# Reading a Binding Site Around a Loop Phenylalanine

The standout feature of this site is a phenylalanine on a loop of the target: a large, flat, greasy side chain that a binder can surround. The target is a bacterial riboflavin kinase, an enzyme that turns riboflavin into FMN. The binder is a small bundle of helices. Every structure and every binding outcome below is computed, and none has been measured in a laboratory.

Target sequence: MTVTSRVVHGSKHGRSIGYPTVNLAVTDAVRAAFKEYGVYAVCAMVRGEAYCGALFWGVRSLFIEMDPVCEISLLDFSGDVYGEQVSVEVIQRIRPAVTVVDKDELKQLIKKDIQDAQKAYDLFRS

Starting binder sequence: SRREIIRVMKEMNKLYGFEEILKLSEKEQARVALEAVKSVVREIYGDDEDDDVDDDELEKYYNNPTFRKNFEIIKRQLESGNPIELF

The phenylalanine is the target's Phe63. In the starting model, the binder surrounds it with Ile5 and Val8 from helix 1, Val37 from helix 3, and Phe67, Asn70 and Ile74 from helix 5. Further along, binder Ile44 and Tyr45 cover a second patch that includes the target's Val101 and Leu106, while binder Arg3 and Asp48 form salt bridges with the target's Glu105 and Lys12.

Each mutant starts from the running best, the strongest predicted design so far. Its mutations are carried forward only if the prediction improves.

## The Phe63 and Ile64 loop

Problem: Val37, in the binder's helix 3, packs against the target's Phe63. Mutate Val37→Leu, one greasy side chain for a slightly longer one. Where is this mutant predicted to land relative to the running best?

Solution: On par, so the starting design remains the running best. Leu37 still packs on Phe63 and also reaches the target's Leu62 and Ile64, but binder Leu34 lets go of Ile64. The swap keeps the same apolar character, which probably explains the small effect.

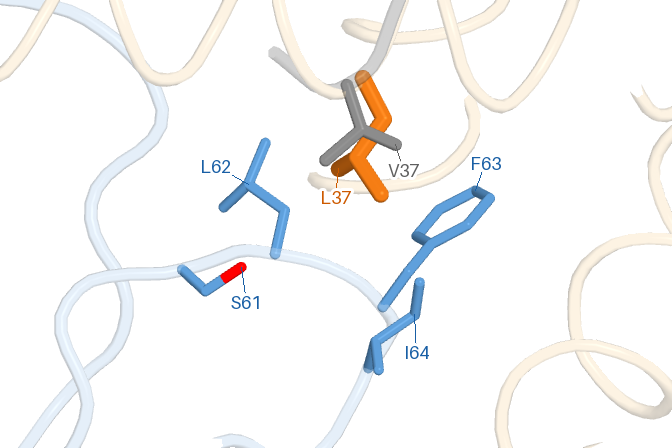
Val37→Leu, with the old side chain in gray, the new one in orange and the target's Ser61, Leu62, Phe63 and Ile64 in blue. These views use one predicted model apiece and draw its polar contacts as dashes; a bond that most other predictions lack is treated as absent in the text.

Problem: Thr66 opens the binder's helix 5 and rests on the target's Ile64. What does Thr66→Ile do to the predicted strength of the complex?

Solution: Nothing notable, and the mutation is not kept. Ile66 stays on Ile64 and adds contact with the target's Glu65. The extra greasy surface may gain little from touching a charged residue.

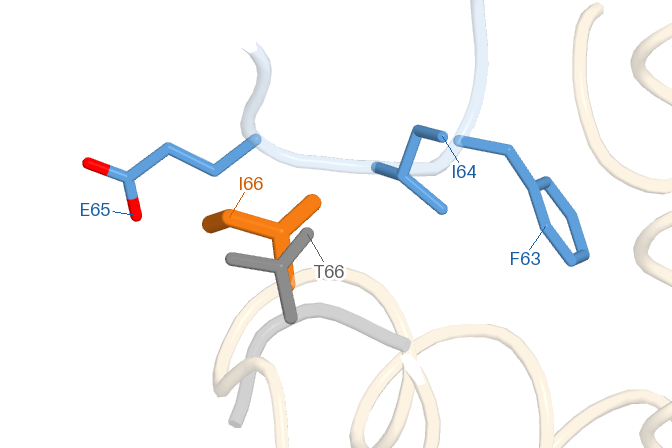
Thr66→Ile beside the target's Phe63, Ile64 and Glu65.

Problem: Glu4, in helix 1, packs on the target's Leu62 and Thr99 and hydrogen-bonds to the backbone of Phe63. Phe67, in helix 5, packs on Phe63 and Ile64. What happens to predicted binding if we go with Glu4→Arg + Phe67→Met?

Solution: It gets weaker, and the running best stands. Arg4 keeps its packing but now hydrogen-bonds to the backbone of Leu62. Met67 holds Ile64 and loses Phe63, and binder Val41 drops its contact with Ser61. The lost contact between aromatic rings is a plausible cause, but the pair doesn't tell us which mutation matters more.

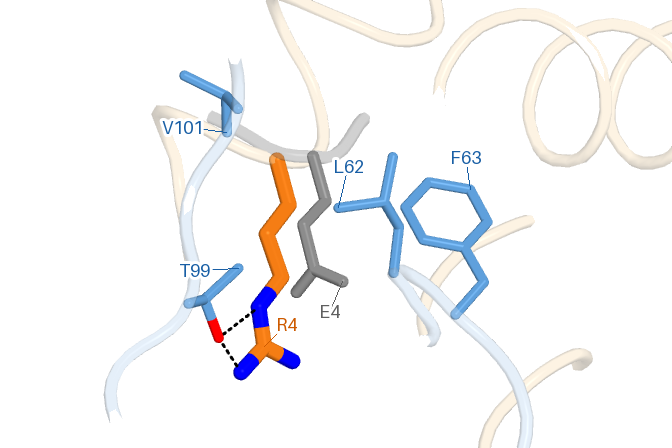
Glu4→Arg near the target's Leu62, Phe63, Thr99 and Val101.

## The Tyr45 corner and its surroundings

Problem: Tyr45, in helix 3, packs on the target's His13, Arg60 and Leu106, and its backbone hydrogen-bonds with that of His13. Arg7, in helix 1, packs on the target's Val101. Does Arg7→Met + Tyr45→Gln affect how the binder is predicted to bind?

Solution: It seems to: binding weakens by a wide margin. The mutant is dropped. The model no longer places the binder reliably, so there are no new contacts to interpret. Gln45 lacks the aromatic ring, which may matter here, though Met7 could share the blame.

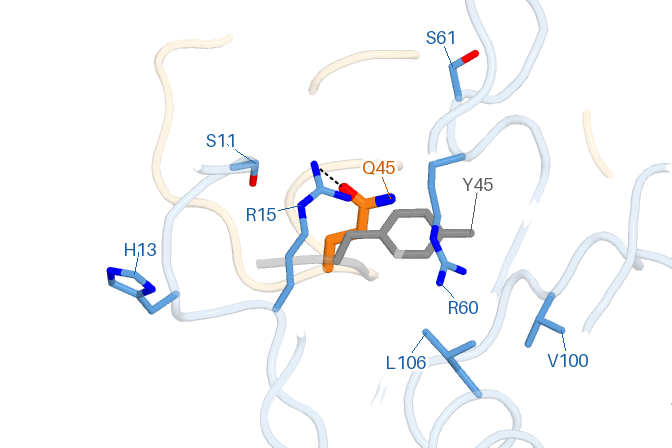
Tyr45→Gln near the target's Ser11, His13, Arg15, Arg60, Ser61, Val100 and Leu106.

Problem: Leu58 sits in helix 4 and has no lasting contact with the target. How is Leu58→Phe predicted to fare compared with the running best?

Solution: About equally, and it is not adopted. Phe58 doesn't settle against the target either. A few contacts shift elsewhere: binder Glu4 trades packing on Leu62 for a hydrogen bond to Ser61, for instance. A position away from the interface would be expected to have little direct influence.

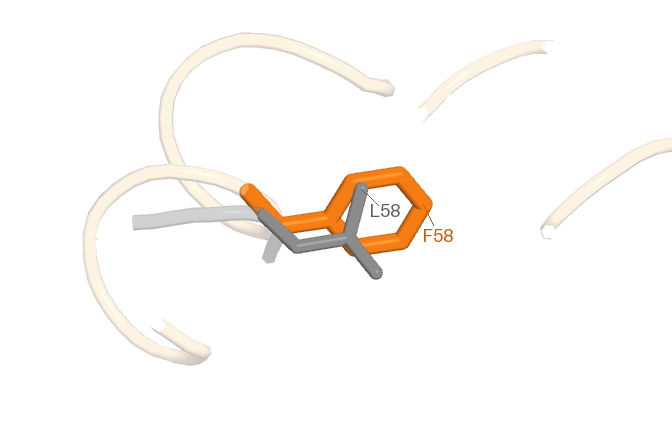
Leu58→Phe, with no target residue close enough to be drawn.

Problem: Ile44, in helix 3, packs on the target's Val100, Val101, Asp102 and Leu106. Arg7 packs on Val101, and Asn70, in helix 5, packs on Phe63 and hydrogen-bonds to its backbone. Where does the Arg7→Tyr + Ile44→Tyr + Asn70→Val mutant land in the predictions?

Solution: Far below the running best, which is unchanged. The binding pose is again unreliable. Val70 cannot make the side-chain hydrogen bond that Asn70 made, which may contribute, but three mutations at once leave the cause open.

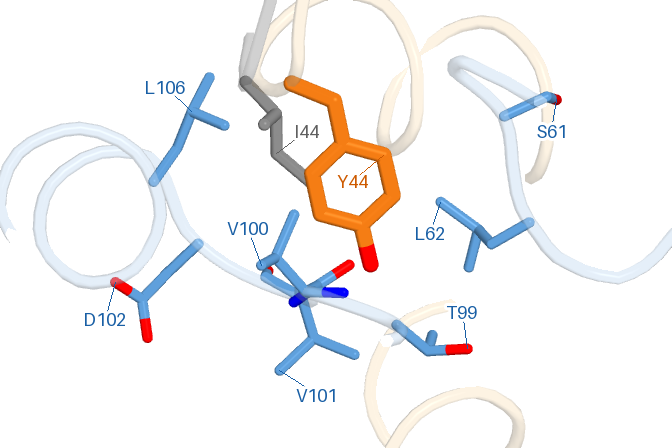
Ile44→Tyr laid onto the earlier design's pose, near the target's Ser61, Leu62, Thr99, Val100, Val101, Asp102 and Leu106.

Problem: Phe67 returns, this time alone. It packs on the target's Phe63 and Ile64 from helix 5. What does Phe67→Leu do to the predicted strength of the complex?

Solution: Nothing notable, so Phe67 stays. Leu67 packs on the same target residues. A smaller greasy side chain seems able to stand in for the aromatic ring as long as it still reaches Phe63.

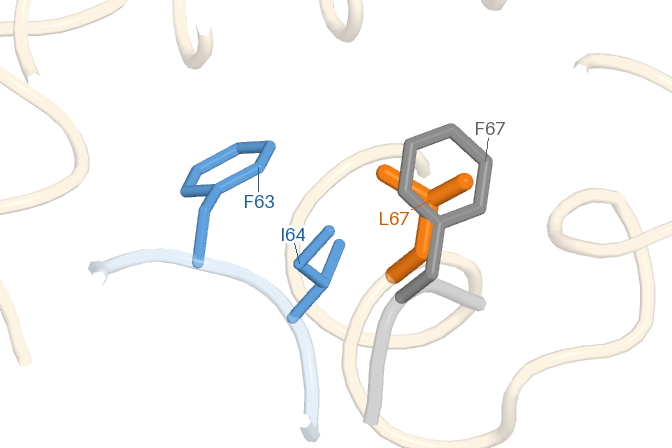
Phe67→Leu against the target's Phe63 and Ile64.

Problem: Tyr45 also returns alone, with its packing on His13, Arg60 and Leu106 and its backbone hydrogen bond to His13. What happens to predicted binding if we go with Tyr45→Arg?

Solution: It gets much weaker, and the mutation is discarded. The model finds no dependable pose. With nothing else changed, the drop belongs to this position. Arg45 loses the aromatic ring and brings a positive charge close to the target's Arg60, a likely source of trouble.

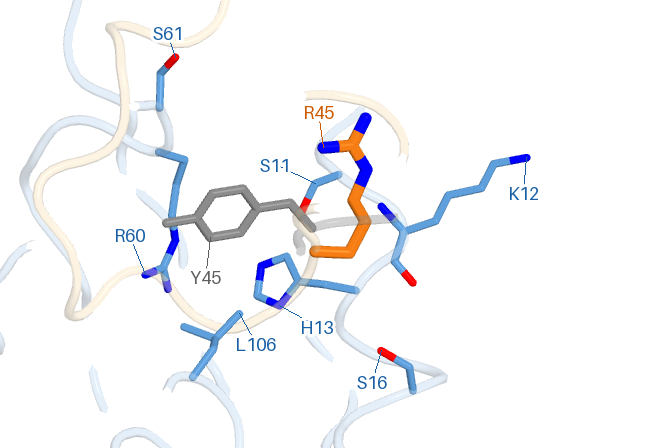
Tyr45→Arg laid onto the earlier design's pose, near the target's Ser11, Lys12, His13, Ser16, Arg60, Ser61 and Leu106.

Problem: Phenylalanine keeps tyrosine's ring and removes only its hydroxyl. Does Arg7→His + Tyr45→Phe, touching the same Val101 and His13–Arg60–Leu106 areas, affect predicted binding?

Solution: It seems to: binding weakens, though less drastically than with Arg45. The running best stays. Phe45 still packs on Arg60 and Leu106, but its packing on His13 is gone and its backbone now hydrogen-bonds to Ser11. His7 packs on Val101 and hydrogen-bonds to its backbone. The missing hydroxyl may count, but His7 changes too.

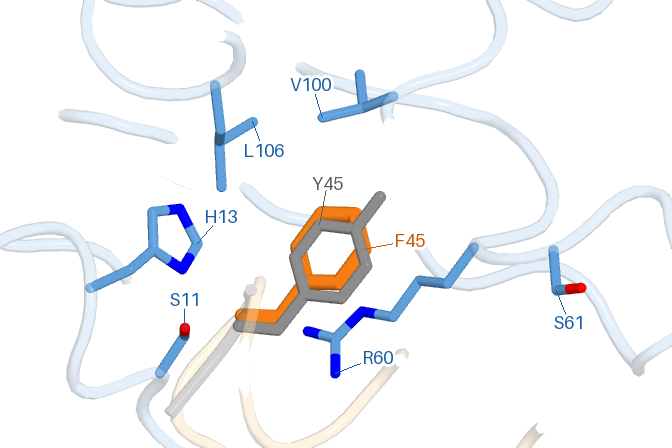
Tyr45→Phe near the target's Ser11, His13, Arg60, Ser61, Val100 and Leu106.

## From helix 1 across to helix 5

Problem: Glu4 packs on the target's Leu62 and Thr99 and hydrogen-bonds to the Phe63 backbone. Phe71, in helix 5, only grazes Phe63. How is Glu4→Asn + Phe71→Lys predicted to fare against the running best?

Solution: Much worse, so neither mutation is kept. No trustworthy pose emerges. Asn4 is shorter and uncharged, and Lys71 puts a charge where a greasy ring was. Either could hurt, and this mutant cannot separate them.

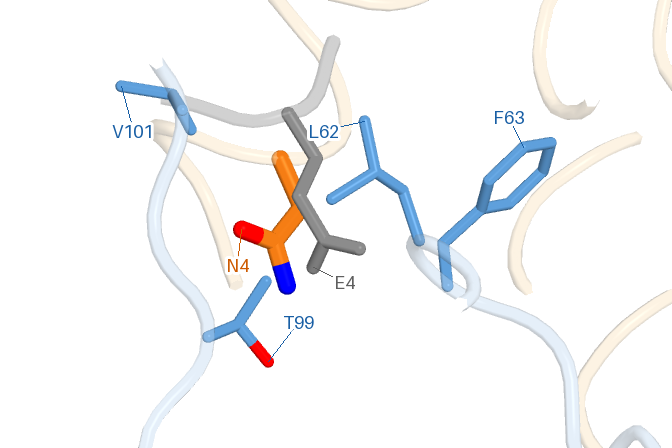
Glu4→Asn near the target's Leu62, Phe63, Thr99 and Val101.

Problem: Ile5 and Val37 both pack on the target's Phe63, and Thr66 packs on Ile64. Where does Ile5→Met + Val37→Asn + Thr66→Ile land in the predictions?

Solution: Below the running best, which holds. Met5 loses steady contact with the target. Asn37 still packs on Phe63 and hydrogen-bonds to the Leu62 backbone, while Ile66 moves from Ile64 to Glu65. Since Thr66→Ile alone changed little, suspicion falls on the other two, perhaps because polar Asn37 suits greasy Phe63 poorly.

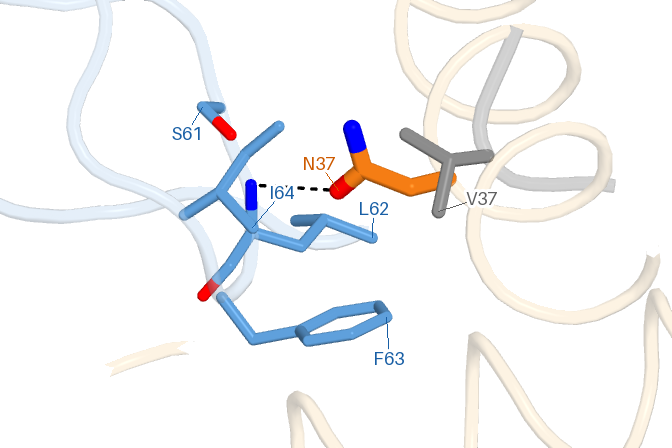
Val37→Asn near the target's Ser61, Leu62, Phe63 and Ile64.

## Ile64 and the Val101 strip

Problem: Tyr61, in helix 4, packs on the target's Ile64. What does Tyr61→Gln do to the predicted strength of the complex?

Solution: It strengthens it. Gln61 is carried forward and defines the new running best. It still packs on Ile64, binder Arg7 gains a hydrogen bond to the Val101 backbone, and binder Leu34 leaves Ile64. These modest shifts don't clearly explain the gain.

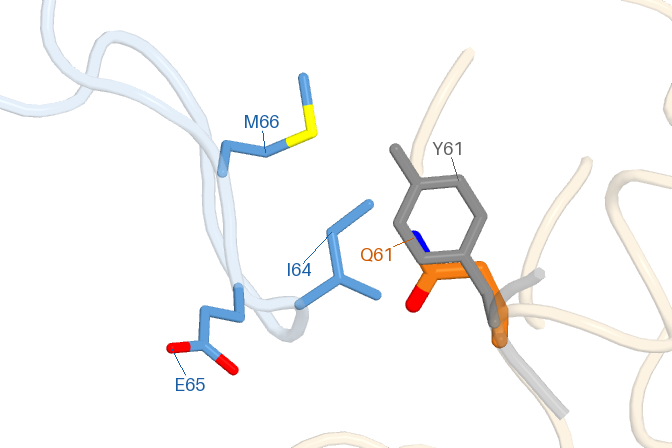
Tyr61→Gln near the target's Ile64, Glu65 and Met66.

Problem: In the new running best, Arg3 has a salt bridge with the target's Glu105, packs on Val101 and hydrogen-bonds to the Thr99 backbone. Ile44 packs on Val100, Val101, Asp102 and Leu106. Tyr45 packs on Arg60 and Leu106, and its backbone hydrogen-bonds to Arg15. What happens to predicted binding with Arg3→Lys + Ile44→Val + Tyr45→Val?

Solution: It gets far weaker, and all three are rejected. The binder shifts on the target. Lys3 keeps only the salt bridge, Val44 keeps its predecessor's contacts, and Val45 has only faint ones. The small Val45 probably cannot replace the tyrosine ring, though Lys3 may add to the loss.

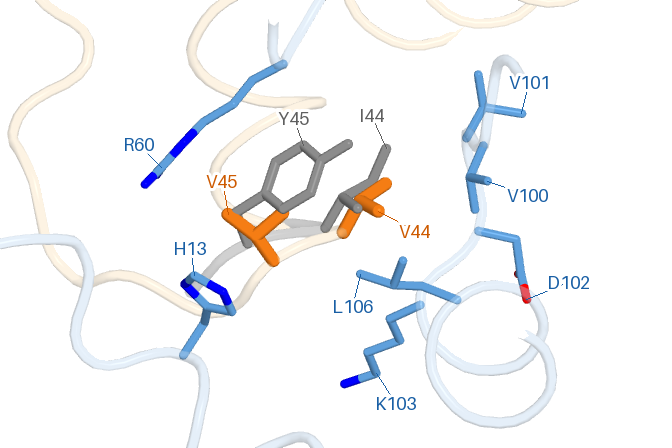
Ile44→Val and Tyr45→Val near the target's His13, Arg60, Val100, Val101, Asp102, Lys103 and Leu106.

Problem: Glu4 still packs on Leu62 and Thr99 and hydrogen-bonds to the Phe63 backbone. Arg7 packs on Val101 and hydrogen-bonds to its backbone. Does Glu4→Arg + Arg7→Lys affect predicted binding?

Solution: It seems to: binding weakens severely, and the running best is untouched. Arg4 hydrogen-bonds to the Leu62 backbone instead. Lys7 packs on Val101 without the hydrogen bond. Reversing the charge at position 4 may be costly, but the two effects remain tangled.

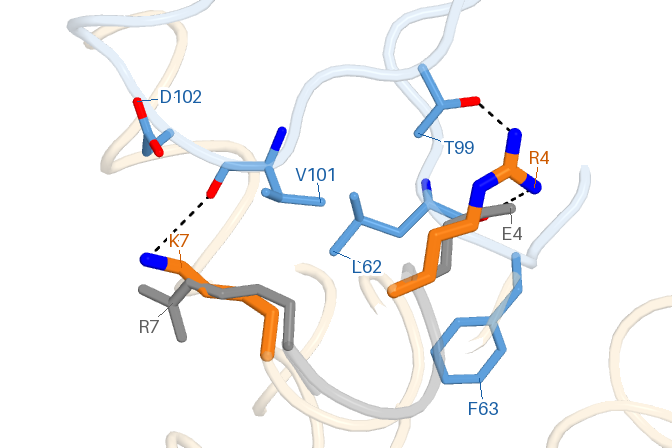
Glu4→Arg and Arg7→Lys near the target's Leu62, Phe63, Thr99, Val101 and Asp102.

Problem: Arg7 now changes alone, giving up its packing on Val101 and its hydrogen bond to that residue's backbone. How is Arg7→Trp predicted to fare against the running best?

Solution: Far worse, so Arg7 remains. Trp7 touches more of the target, spreading over Leu62, Val100, Val101, Asp102 and Lys103, yet the whole binder shifts. The bulky ring may gain its own contacts at the expense of the overall fit.

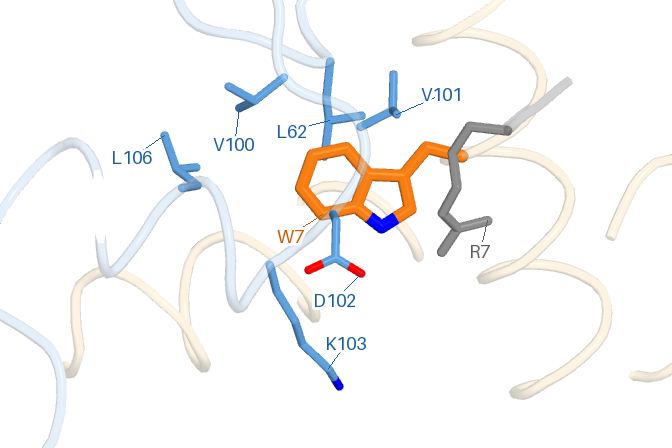
Arg7→Trp near the target's Leu62, Val100, Val101, Asp102, Lys103 and Leu106.

## Helix 3, helix 5 and the edges

Problem: Ile44 packs on Val100, Val101, Asp102 and Leu106, Thr66 packs on Ile64, and Gln77, late in helix 5, has no steady target contact. Where does Ile44→Val + Thr66→Ile + Gln77→Leu land in the predictions?

Solution: Above the running best, so all three mutations join Gln61. Val44 keeps the old contacts, Ile66 adds Glu65 to Ile64, and Leu77 remains clear of the target. Binder Glu4 gains hydrogen bonds to Ser61 and the Leu62 backbone. The contacts don't show which mutation deserves the credit.

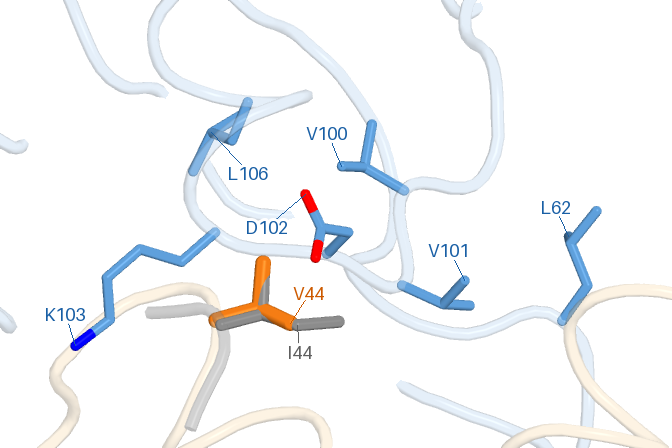
Ile44→Val near the target's Leu62, Val100, Val101, Asp102, Lys103 and Leu106.

Problem: Val41, in helix 3, packs on the target's Arg60, and Ile74, in helix 5, packs on Phe63. What does Val41→Asp + Ile74→Glu do to the predicted strength of the complex?

Solution: It weakens it greatly, and neither is kept. Asp41 hydrogen-bonds to Ser61 and the Leu62 backbone, but Glu4 loses its own hydrogen bonds there. Glu74 hardly meets Phe63. A charge facing that greasy ring is a likely problem, though Asp41 may contribute.

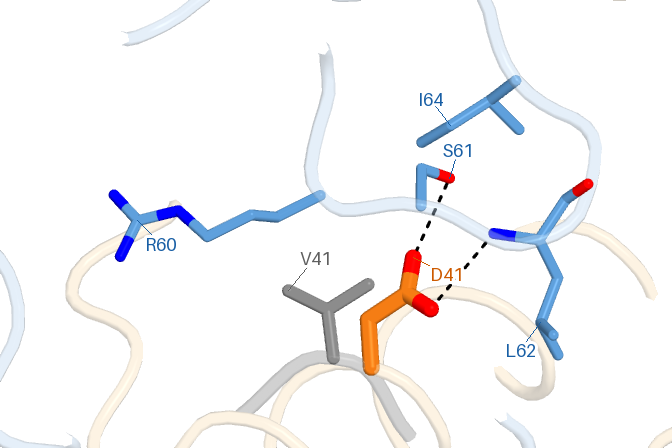
Val41→Asp near the target's Arg60, Ser61, Leu62 and Ile64.

Problem: Ile74 packs on Phe63, while Asp51, in a loop, has no steady target contact. What happens to predicted binding if we go with Asp51→Ile + Ile74→Leu?

Solution: It improves, and both mutations are carried forward. Leu74 still packs on Phe63, and Ile51 stays off the target. Leu74 preserves the greasy contact, but nothing in the contacts accounts for the gain or divides it between the two.

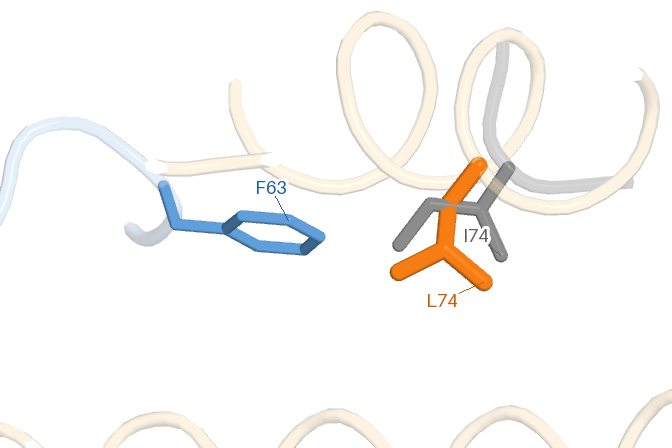
Ile74→Leu against the target's Phe63.

This last mutant is the best design overall, predicted to bind far better than the start. It carries Ile44→Val, Asp51→Ile, Tyr61→Gln, Thr66→Ile, Ile74→Leu and Gln77→Leu.

Final binder sequence: SRREIIRVMKEMNKLYGFEEILKLSEKEQARVALEAVKSVVREVYGDDEDIDVDDDELEKQYNNPIFRKNFEILKRLLESGNPIELF

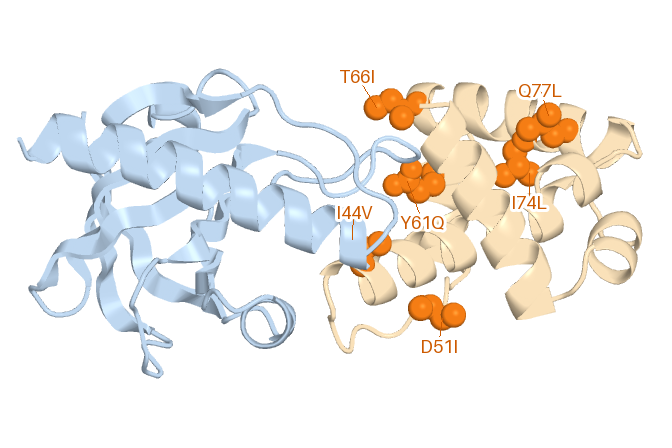
The whole final complex, with the target in pale blue, the binder in pale orange and the side chains that differ from the start as orange spheres.

## What this target wants from a binder

The predictions favor a greasy cradle around the target's Phe63, built from binder positions 5, 8, 37, 67 and 74. Its exact shape is somewhat flexible: leucine does as well as valine at 37 and as phenylalanine at 67. Polar Asn37 and charged Glu74 both appear in weakened mutants, though never alone. Asn70 adds hydrogen bonds to the loop's backbone.

Tyr45 is the position to protect. Arginine there is strongly unfavorable by itself, and mutants with glutamine, valine or phenylalanine also fall, with other changes alongside. Next to it, position 44 accepts valine in an improved design.

On helix 1, the predictions favor keeping Glu4 and Arg7. Tryptophan at 7 is clearly unfavorable alone; the other replacements at 4 and 7 were tested only in combinations, all of them weaker. Arg3 and Asp48 suit the target's Glu105 and Lys12 through opposite charges.

Around Ile64, glutamine at 61 is favored on its own evidence. Isoleucine at 66 is neutral alone and acceptable in a better combination. Above all, avoid judging a mutation by how much it touches: Trp7 reaches widely, and its predicted binding still collapses.